The target was the proteolytic subunit of an ATP-dependent Clp protease from an unclassified Chloroflexota bacterium, or possibly one domain of it. The site was a largely helical surface with adjoining loops, where hydrophobic side chains lay among charged ones.

Target sequence: MGEDVRAGLLRRRLVLLDRRIDGMAANAAIAQLLLLDGQDPQAEIRVVVNAAGGELTAGLGLHDVMRRCAAPVSTVCFGEAGGVAALALSGGSRGRRFMSVGARVRLELGRVERGDARVAELTEWARELEALTFRFARALAEDCGRHVEEVEHDLHAGRALDAAGAVRYGIVDAVLEGREPLT

The starting binder had two helices and this sequence: MKKKKLRKLIPKYMTWRRVVKQLAEEIEELEKKGEEDSEEFKEKIEQLKKAIGELEKIYEEIEEEKKKQ

The two are predicted to dock like this:
Amino acid sequence: MGEDVRAGLLRRRLVLLDRRIDGMAANAAIAQLLLLDGQDPQAEIRVVVNAAGGELTAGLGLHDVMRRCAAPVSTVCFGEAGGVAALALSGGSRGRRFMSVGARVRLELGRVERGDARVAELTEWARELEALTFRFARALAEDCGRHVEEVEHDLHAGRALDAAGAVRYGIVDAVLEGREPLT
Amino acid sequence: MKKKKLRKLIPKYMTWRRVVKQLAEEIEELEKKGEEDSEEFKEKIEQLKKAIGELEKIYEEIEEEKKKQ
Repeated sequence: MGEDVRAGLLRRRLVLLDRRIDGMAANAAIAQLLLLDGQDPQAEIRVVVNAAGGELTAGLGLHDVMRRCAAPVSTVCFGEAGGVAALALSGGSRGRRFMSVGARVRLELGRVERGDARVAELTEWARELEALTFRFARALAEDCGRHVEEVEHDLHAGRALDAAGAVRYGIVDAVLEGREPLT
Repeated sequence: MKKKKLRKLIPKYMTWRRVVKQLAEEIEELEKKGEEDSEEFKEKIEQLKKAIGELEKIYEEIEEEKKKQ
């Protein structure tokens, strides 16, 4: 997607998460959120999600900023929201989280890659595995109103949810009818 | 079938993850005390390596079960 289109979306207070949420994608979205929130902290910002996943640290950082905006943040998923993209979707303001009837959510953690067998790298890997996994599961559990142990299990299992399932799980608040405006 | 195996494997994985974390913390505490040359430190390192091996083994079992979906 070109910069001209993203600028047009920003004028409409729309932030698009349309690719893997790596550090660059997360930082761009964070900058957009901070800009929009600073311009008008009372007007809704809408985050549109269509992403298969991303990096835990990047996704957690984006989620943190979404929750700290003064402006209400709505989220809507078209296509899919996997891994930390599901966290971005659930991180919208209460009552303002939506998805289309055909969209899918995948609760999955992904692998935390292990480095060399050297002791320092093993202990660092062990800490990161636990810390990032716990932070992700806890943030998602809070957004969904569920126990963290249940959410951890579902993340490891790779649980897939259709739109109705995502509402029941607490990822989103409602399924969109086909003619609802994005603005 | 597949859900039944995952219901046993995933808690086992999570238990081993906690064991790995605890061993890493204990190793870090020994480092803070300057006991890197101690027999306890060396034993904890070996325990950590074995626990990571068990964790990875269970992870692969979980991934295999997920492919049967």

All structures and binding outcomes here were computed, and none was measured. Positions above 100 belong to the target, and lower ones to the binder unless stated otherwise. Each candidate was built on and compared with the template, the best design up to that point.

The first candidate had serine in place of Arg7, leucine in place of Ile27 and tryptophan in place of Glu56. Arg7 had no lasting target contact, Ile27 rested against Thr123 from the first helix, and Glu56 formed a salt bridge with Arg114 from the second. The modelled interface deteriorated, and no reliable pose emerged. Losing the acid beside Arg114 was a plausible cost, though the three changes could not be separated.

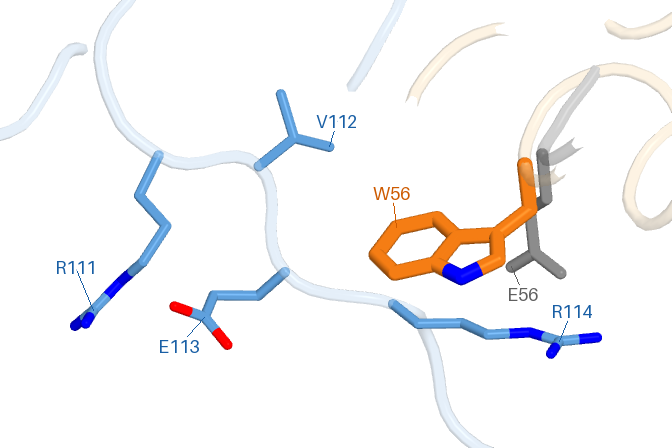
Tryptophan (orange) in place of Glu56 (gray), with target residues in blue, including Arg111 and Arg114. Throughout, dashed lines are the polar contacts of just the one model drawn; a bond that most other predictions lack is treated as absent in the text.

The next candidate put lysine in place of Arg17, which lay against Leu129 and paired with Glu130, and methionine in place of Ile62, which had no steady contact. Computed binding went down, and the binder's placement was uncertain. Lysine kept the charge, so arginine's longer reach and broader hydrogen-bonding group may have mattered.

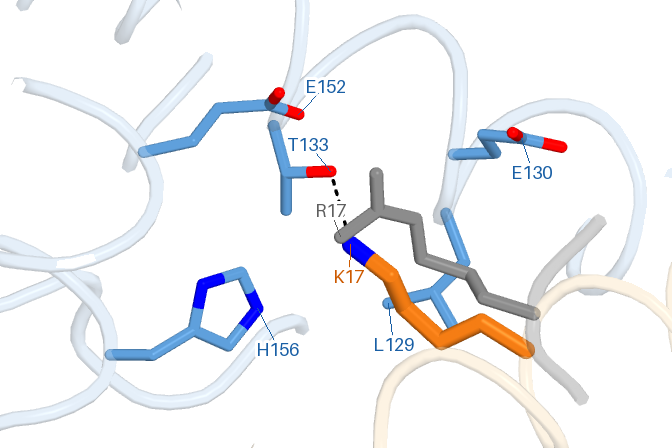
Lysine in place of Arg17, near target Leu129, Glu130, Thr133, Glu152 and His156.

Phenylalanine in place of Ile27 came with valine in place of Lys49. The original residues met Thr123 and Leu122, respectively. The predicted effect was negative, with no dependable pose. A rigid ring may have fitted poorly beside Thr123, and valine may have been too short to cover Leu122.

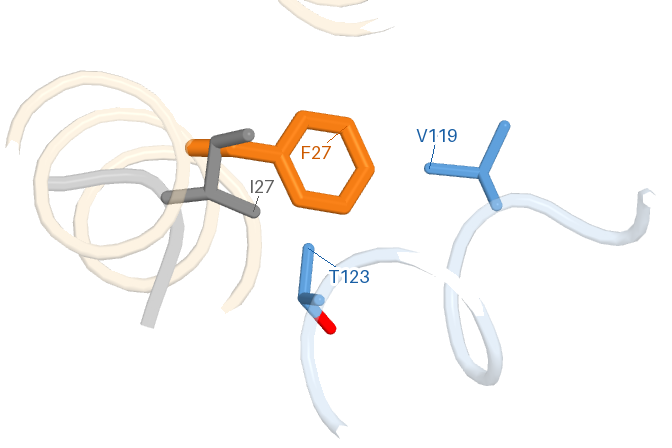
Phenylalanine in place of Ile27, beside target Val119 and Thr123.

Another candidate carried arginine in place of Lys21, asparagine in place of Glu60 and phenylalanine in place of Lys66. Lys21 leaned on Glu130, Glu60 paired with Arg111, and Lys66 had no persistent partner. It was predicted to bind much more weakly. Without a trustworthy pose, the loss of negative charge near Arg111 was only one possible cause.

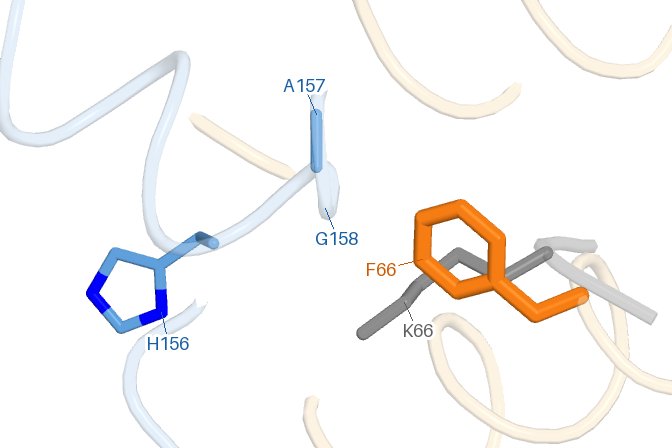
Phenylalanine in place of Lys66, overlaid on the template's pose near target His156, Ala157 and Gly158.

Valine in place of Ile10, aspartate in place of Pro11 and aspartate in place of Glu56 were tried together. In the first helix, Ile10 only grazed His156 and Ala157, and Pro11 had no steady contact. Glu56 paired with Arg114. The modelled interface improved, and this became the template. Val10 nestled against His153, His156 and Ala157, Asp11 hydrogen-bonded to His153, and Asp56 bridged both Arg111 and Arg114. Arg7 also reached His153, and Arg17 reached Thr133. Removing proline may have regularized the helix, while the shorter acid seemed well placed to serve two arginines, but no single change could be credited.

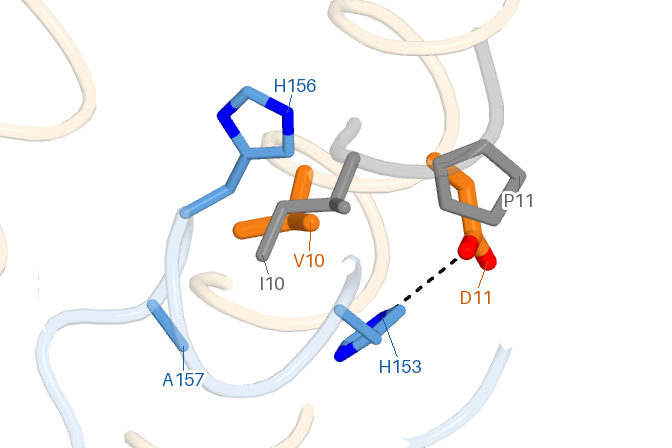
Valine in place of Ile10 and aspartate in place of Pro11, by target His153, His156 and Ala157.

Next came isoleucine in place of Met14, which now sat against Glu152, His153 and His156, and tryptophan in place of Tyr59, which lay against Arg111 from the second helix. Computed binding went up, and both changes were carried forward. Each new residue kept the same partners, while Glu28 gained contact with Thr123 and Leu48 drew away from Leu122. The contacts alone did not explain the gain. Isoleucine's lower flexibility or tryptophan's broader face beside the arginine might have helped.

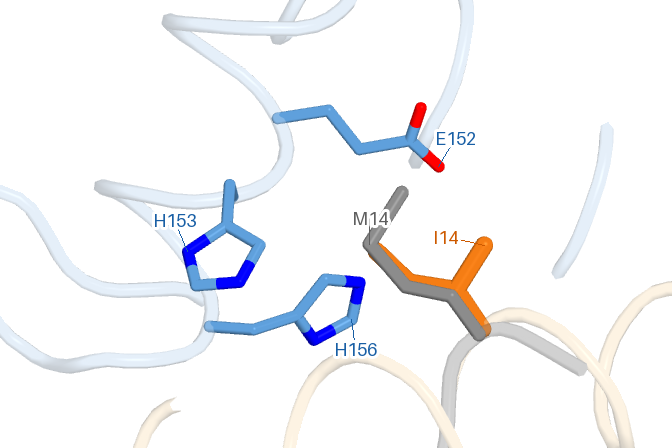
Isoleucine in place of Met14, with target Glu152, His153 and His156.

The following candidate had phenylalanine in place of Arg7, alanine in place of Ile62 and arginine in place of Lys66. On this template, Arg7 touched His153, Ile62 brushed His156 and Lys66 rested on Ala157. The combination was computed to be strongly unfavorable. Yet Phe7 met both His153 and Ala157, and Arg66 added a hydrogen bond to the backbone of His156. Only Ala62 lost contact, so the contacts left the decline largely unexplained. Shrinking Ile62 might have loosened the binder's own packing.

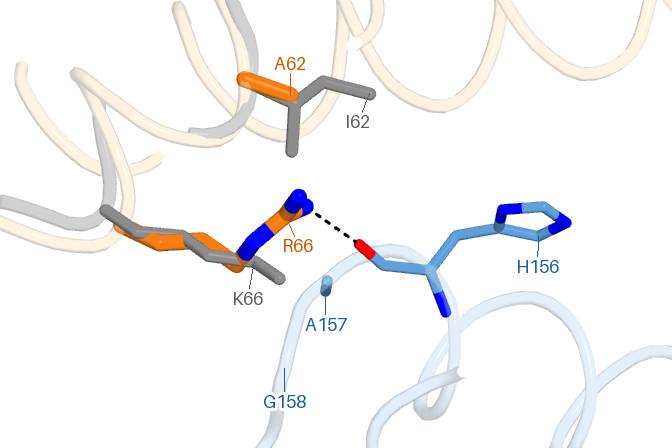
Arginine in place of Lys66 and alanine in place of Ile62, near target His156, Ala157 and Gly158.

Glutamine in place of Leu6 was combined with serine in place of Ile27 and tryptophan in place of Glu28. Leu6 touched Ala157, Ile27 and Glu28 both met Thr123, and Glu28 formed a salt bridge with Arg127. The modelled interface deteriorated sharply. Gln6 kept its contact and hydrogen-bonded to the backbone of Ala157, and Leu48 settled against Thr123. However, Ser27 scarcely reached Thr123, and Trp28 only skimmed Arg127. The lost packing and charge pairing probably outweighed the additions.

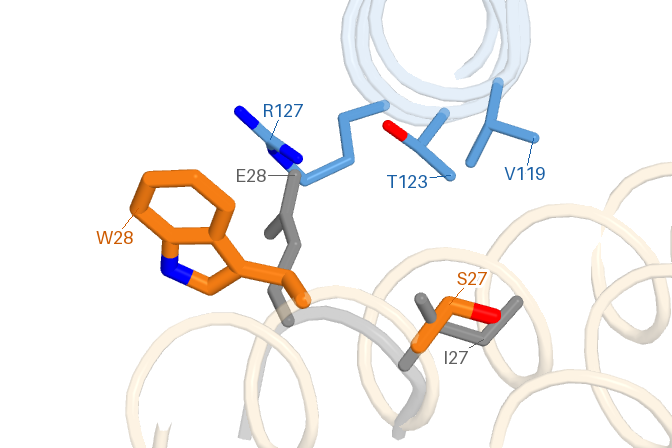
Tryptophan in place of Glu28 and serine in place of Ile27, beside target Val119, Thr123 and Arg127.

A further candidate put glutamine in place of Tyr13, alanine in place of Glu31 and tyrosine in place of Trp59. Tyr13 lay against His156, Glu31 was just within reach of Val119, and Trp59 covered Arg111. Computed binding went down steeply. The binder shifted: Gln13 and Arg17 met Leu109, while Arg7 lost His153 and Val10 lost both histidines. Tyr59 stayed on Arg111, and Ala31 had no steady contact. Tyr13's ring may have helped seat the first helix on the histidines, although the return to tyrosine at 59 could also have contributed.

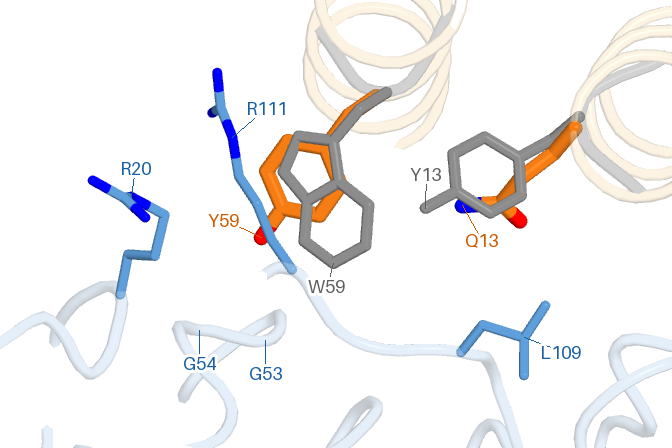
Tyrosine in place of Trp59 and glutamine in place of Tyr13, with the template overlaid on the new pose near the target's Arg20, Gly53, Gly54, Leu109 and Arg111.

Valine in place of Leu6, arginine in place of Leu48 and glutamate in place of Leu55 were then tested. Leu6 met Ala157. In the second helix, Leu48 lightly touched Leu122 and Thr123, and Leu55 did the same with Trp125 and Leu129. The predicted effect was strongly negative, and no credible pose was found. Charged groups probably suited this hydrophobic stretch poorly and may have disturbed packing between the binder's helices.

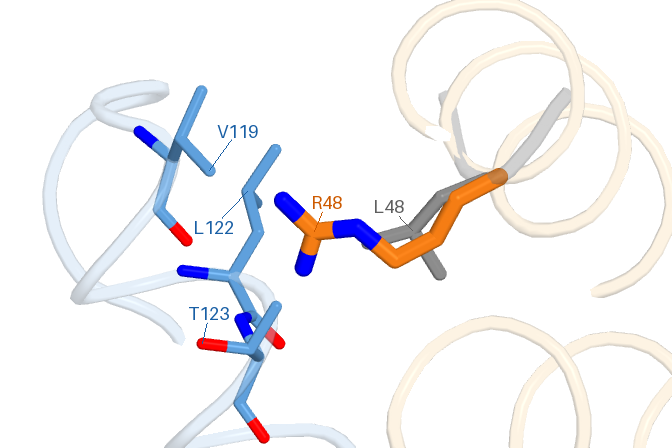
Arginine in place of Leu48, overlaid on the template's pose by target Val119, Leu122 and Thr123.

Lysine in place of Arg17 returned, now with serine in place of Glu25, which had no stable contact. By this point Arg17 lay against Leu129 and Thr133, bridged Glu130 and Glu152, and hydrogen-bonded to His156. This candidate was predicted to bind more weakly. Ser25 found no steady partner. Lys17 retained Leu129 and Glu152 and hydrogen-bonded to Thr133 and His156, but lost Glu130. Its single amino group apparently could not span both acids.

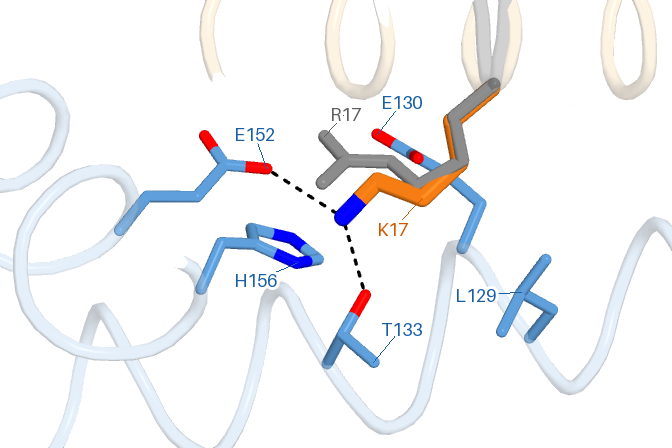
Lysine in place of Arg17, among target Leu129, Glu130, Thr133, Glu152 and His156.

Three first-helix changes followed: serine in place of Arg7, alanine in place of Val20 and alanine in place of Lys21. The old residues touched His153, Ala126 and Glu130, respectively. The set was computed to be favorable and became the template. Ser7 hydrogen-bonded to His153, including through the backbone. Ala20 only just reached Ala126, and Ala21 still met Glu130. Arg17 gained packing against Glu130, Ala24 against Arg127 and Leu48 against Leu122, while Glu28 left Thr123. Small, helix-favoring alanines may have let the helix settle closer. Ser7 had also appeared in the first candidate, so its value was not established independently.

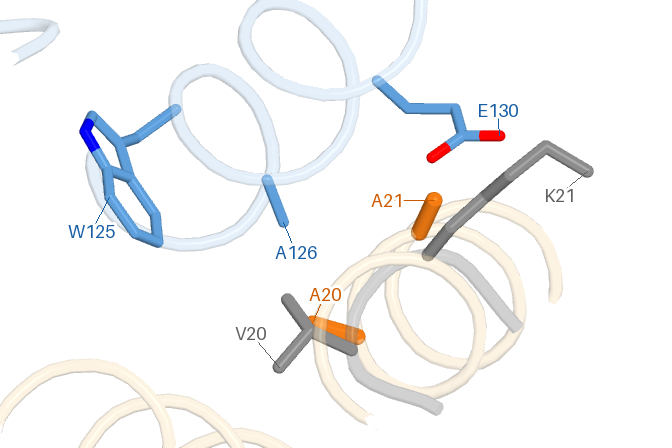
Alanine in place of both Lys21 and Val20, facing target Trp125, Ala126 and Glu130.

The next candidate had phenylalanine in place of Tyr13, isoleucine in place of Arg17 and leucine in place of Asp56. Tyr13 rested on His156, Arg17 held its network around Glu130 and Glu152, and Asp56 paired with Arg111 and Arg114. The modelled interface deteriorated greatly, leaving the pose unresolved. Hydrophobic residues at 17 and 56 could form none of those salt bridges, which seemed a likelier cause than the loss of tyrosine's hydroxyl.

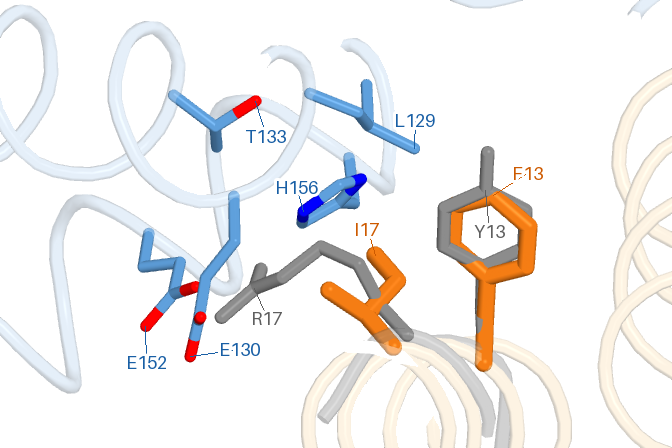
Isoleucine in place of Arg17 and phenylalanine in place of Tyr13, near target Leu129, Glu130, Thr133, Glu152 and His156.

Tryptophan in place of Leu6 was joined by glutamine in place of Glu28 and histidine in place of Leu48. Leu6 touched Ala157, Glu28 paired with Arg127, and Leu48 lay against Leu122 and Thr123. Computed binding went far down, and the binder could not be placed reliably. Neutralizing the acid, adding polarity beside Leu122 and crowding Ala157 were all plausible costs.

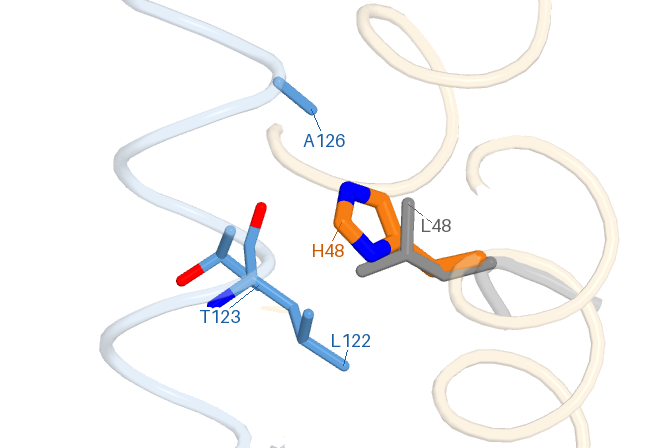
Histidine in place of Leu48, overlaid on the template's pose beside target Leu122, Thr123 and Ala126.

Another candidate paired serine in place of Glu25, which now grazed Arg127, with alanine in place of Gly53, which had no steady contact. The predicted effect was about neutral, and the template was retained. Neither new residue engaged the target, suggesting that both positions were peripheral. This also pointed to Lys17 as the likelier cost in the earlier pairing with Ser25.

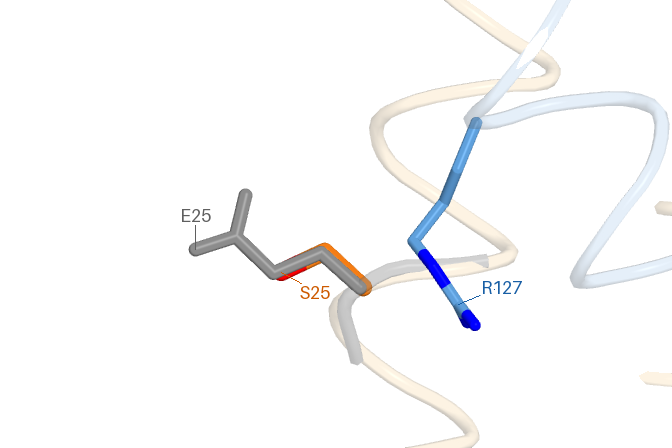
Serine in place of Glu25, near target Arg127.

The best design carried Ser7, Val10, Asp11, Ile14, Ala20, Ala21, Asp56 and Trp59. It was predicted to bind far more tightly than the start, with a confidently modelled interface.

Final sequence: MKKKKLSKLVDKYITWRRVAAQLAEEIEELEKKGEEDSEEFKEKIEQLKKAIGELDKIWEEIEEEKKKQ

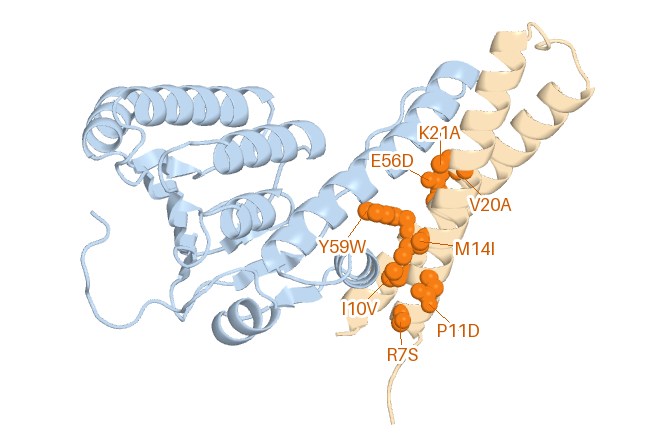
The final complex, with the target pale blue, the binder pale orange and the changed side chains as orange spheres.

The predictions favored a hydrophobic core flanked by matched charges, although every candidate combined changes and so left individual preferences inferred. Arginine at 17 linked Glu130, Glu152 and His156, with Arg18 also pairing with Glu152. An acid at 28 suited Arg127, and aspartate at 56 suited Arg111 and Arg114, with Trp59 lying against Gly110 and Arg111. Aliphatic side chains at 27, 45, 48, 52 and 55 covered the stretch formed by Val119, Leu122, Thr123 and Trp125. Around His153, His156 and Ala157, the favored arrangement combined small hydrogen-bonding residues at 7 and 11 with packing from Leu6, Val10, Tyr13 and Ile14. Alanines sufficed at 20 and 21.

The predictions argued against replacing Arg17, even with lysine, removing the acids at 28 or 56, altering Ile27, or putting polar or charged groups at 48 and 55. Extra contacts near Ala157 were not enough to raise computed binding in the candidates that added them while giving up packing or charge pairing elsewhere.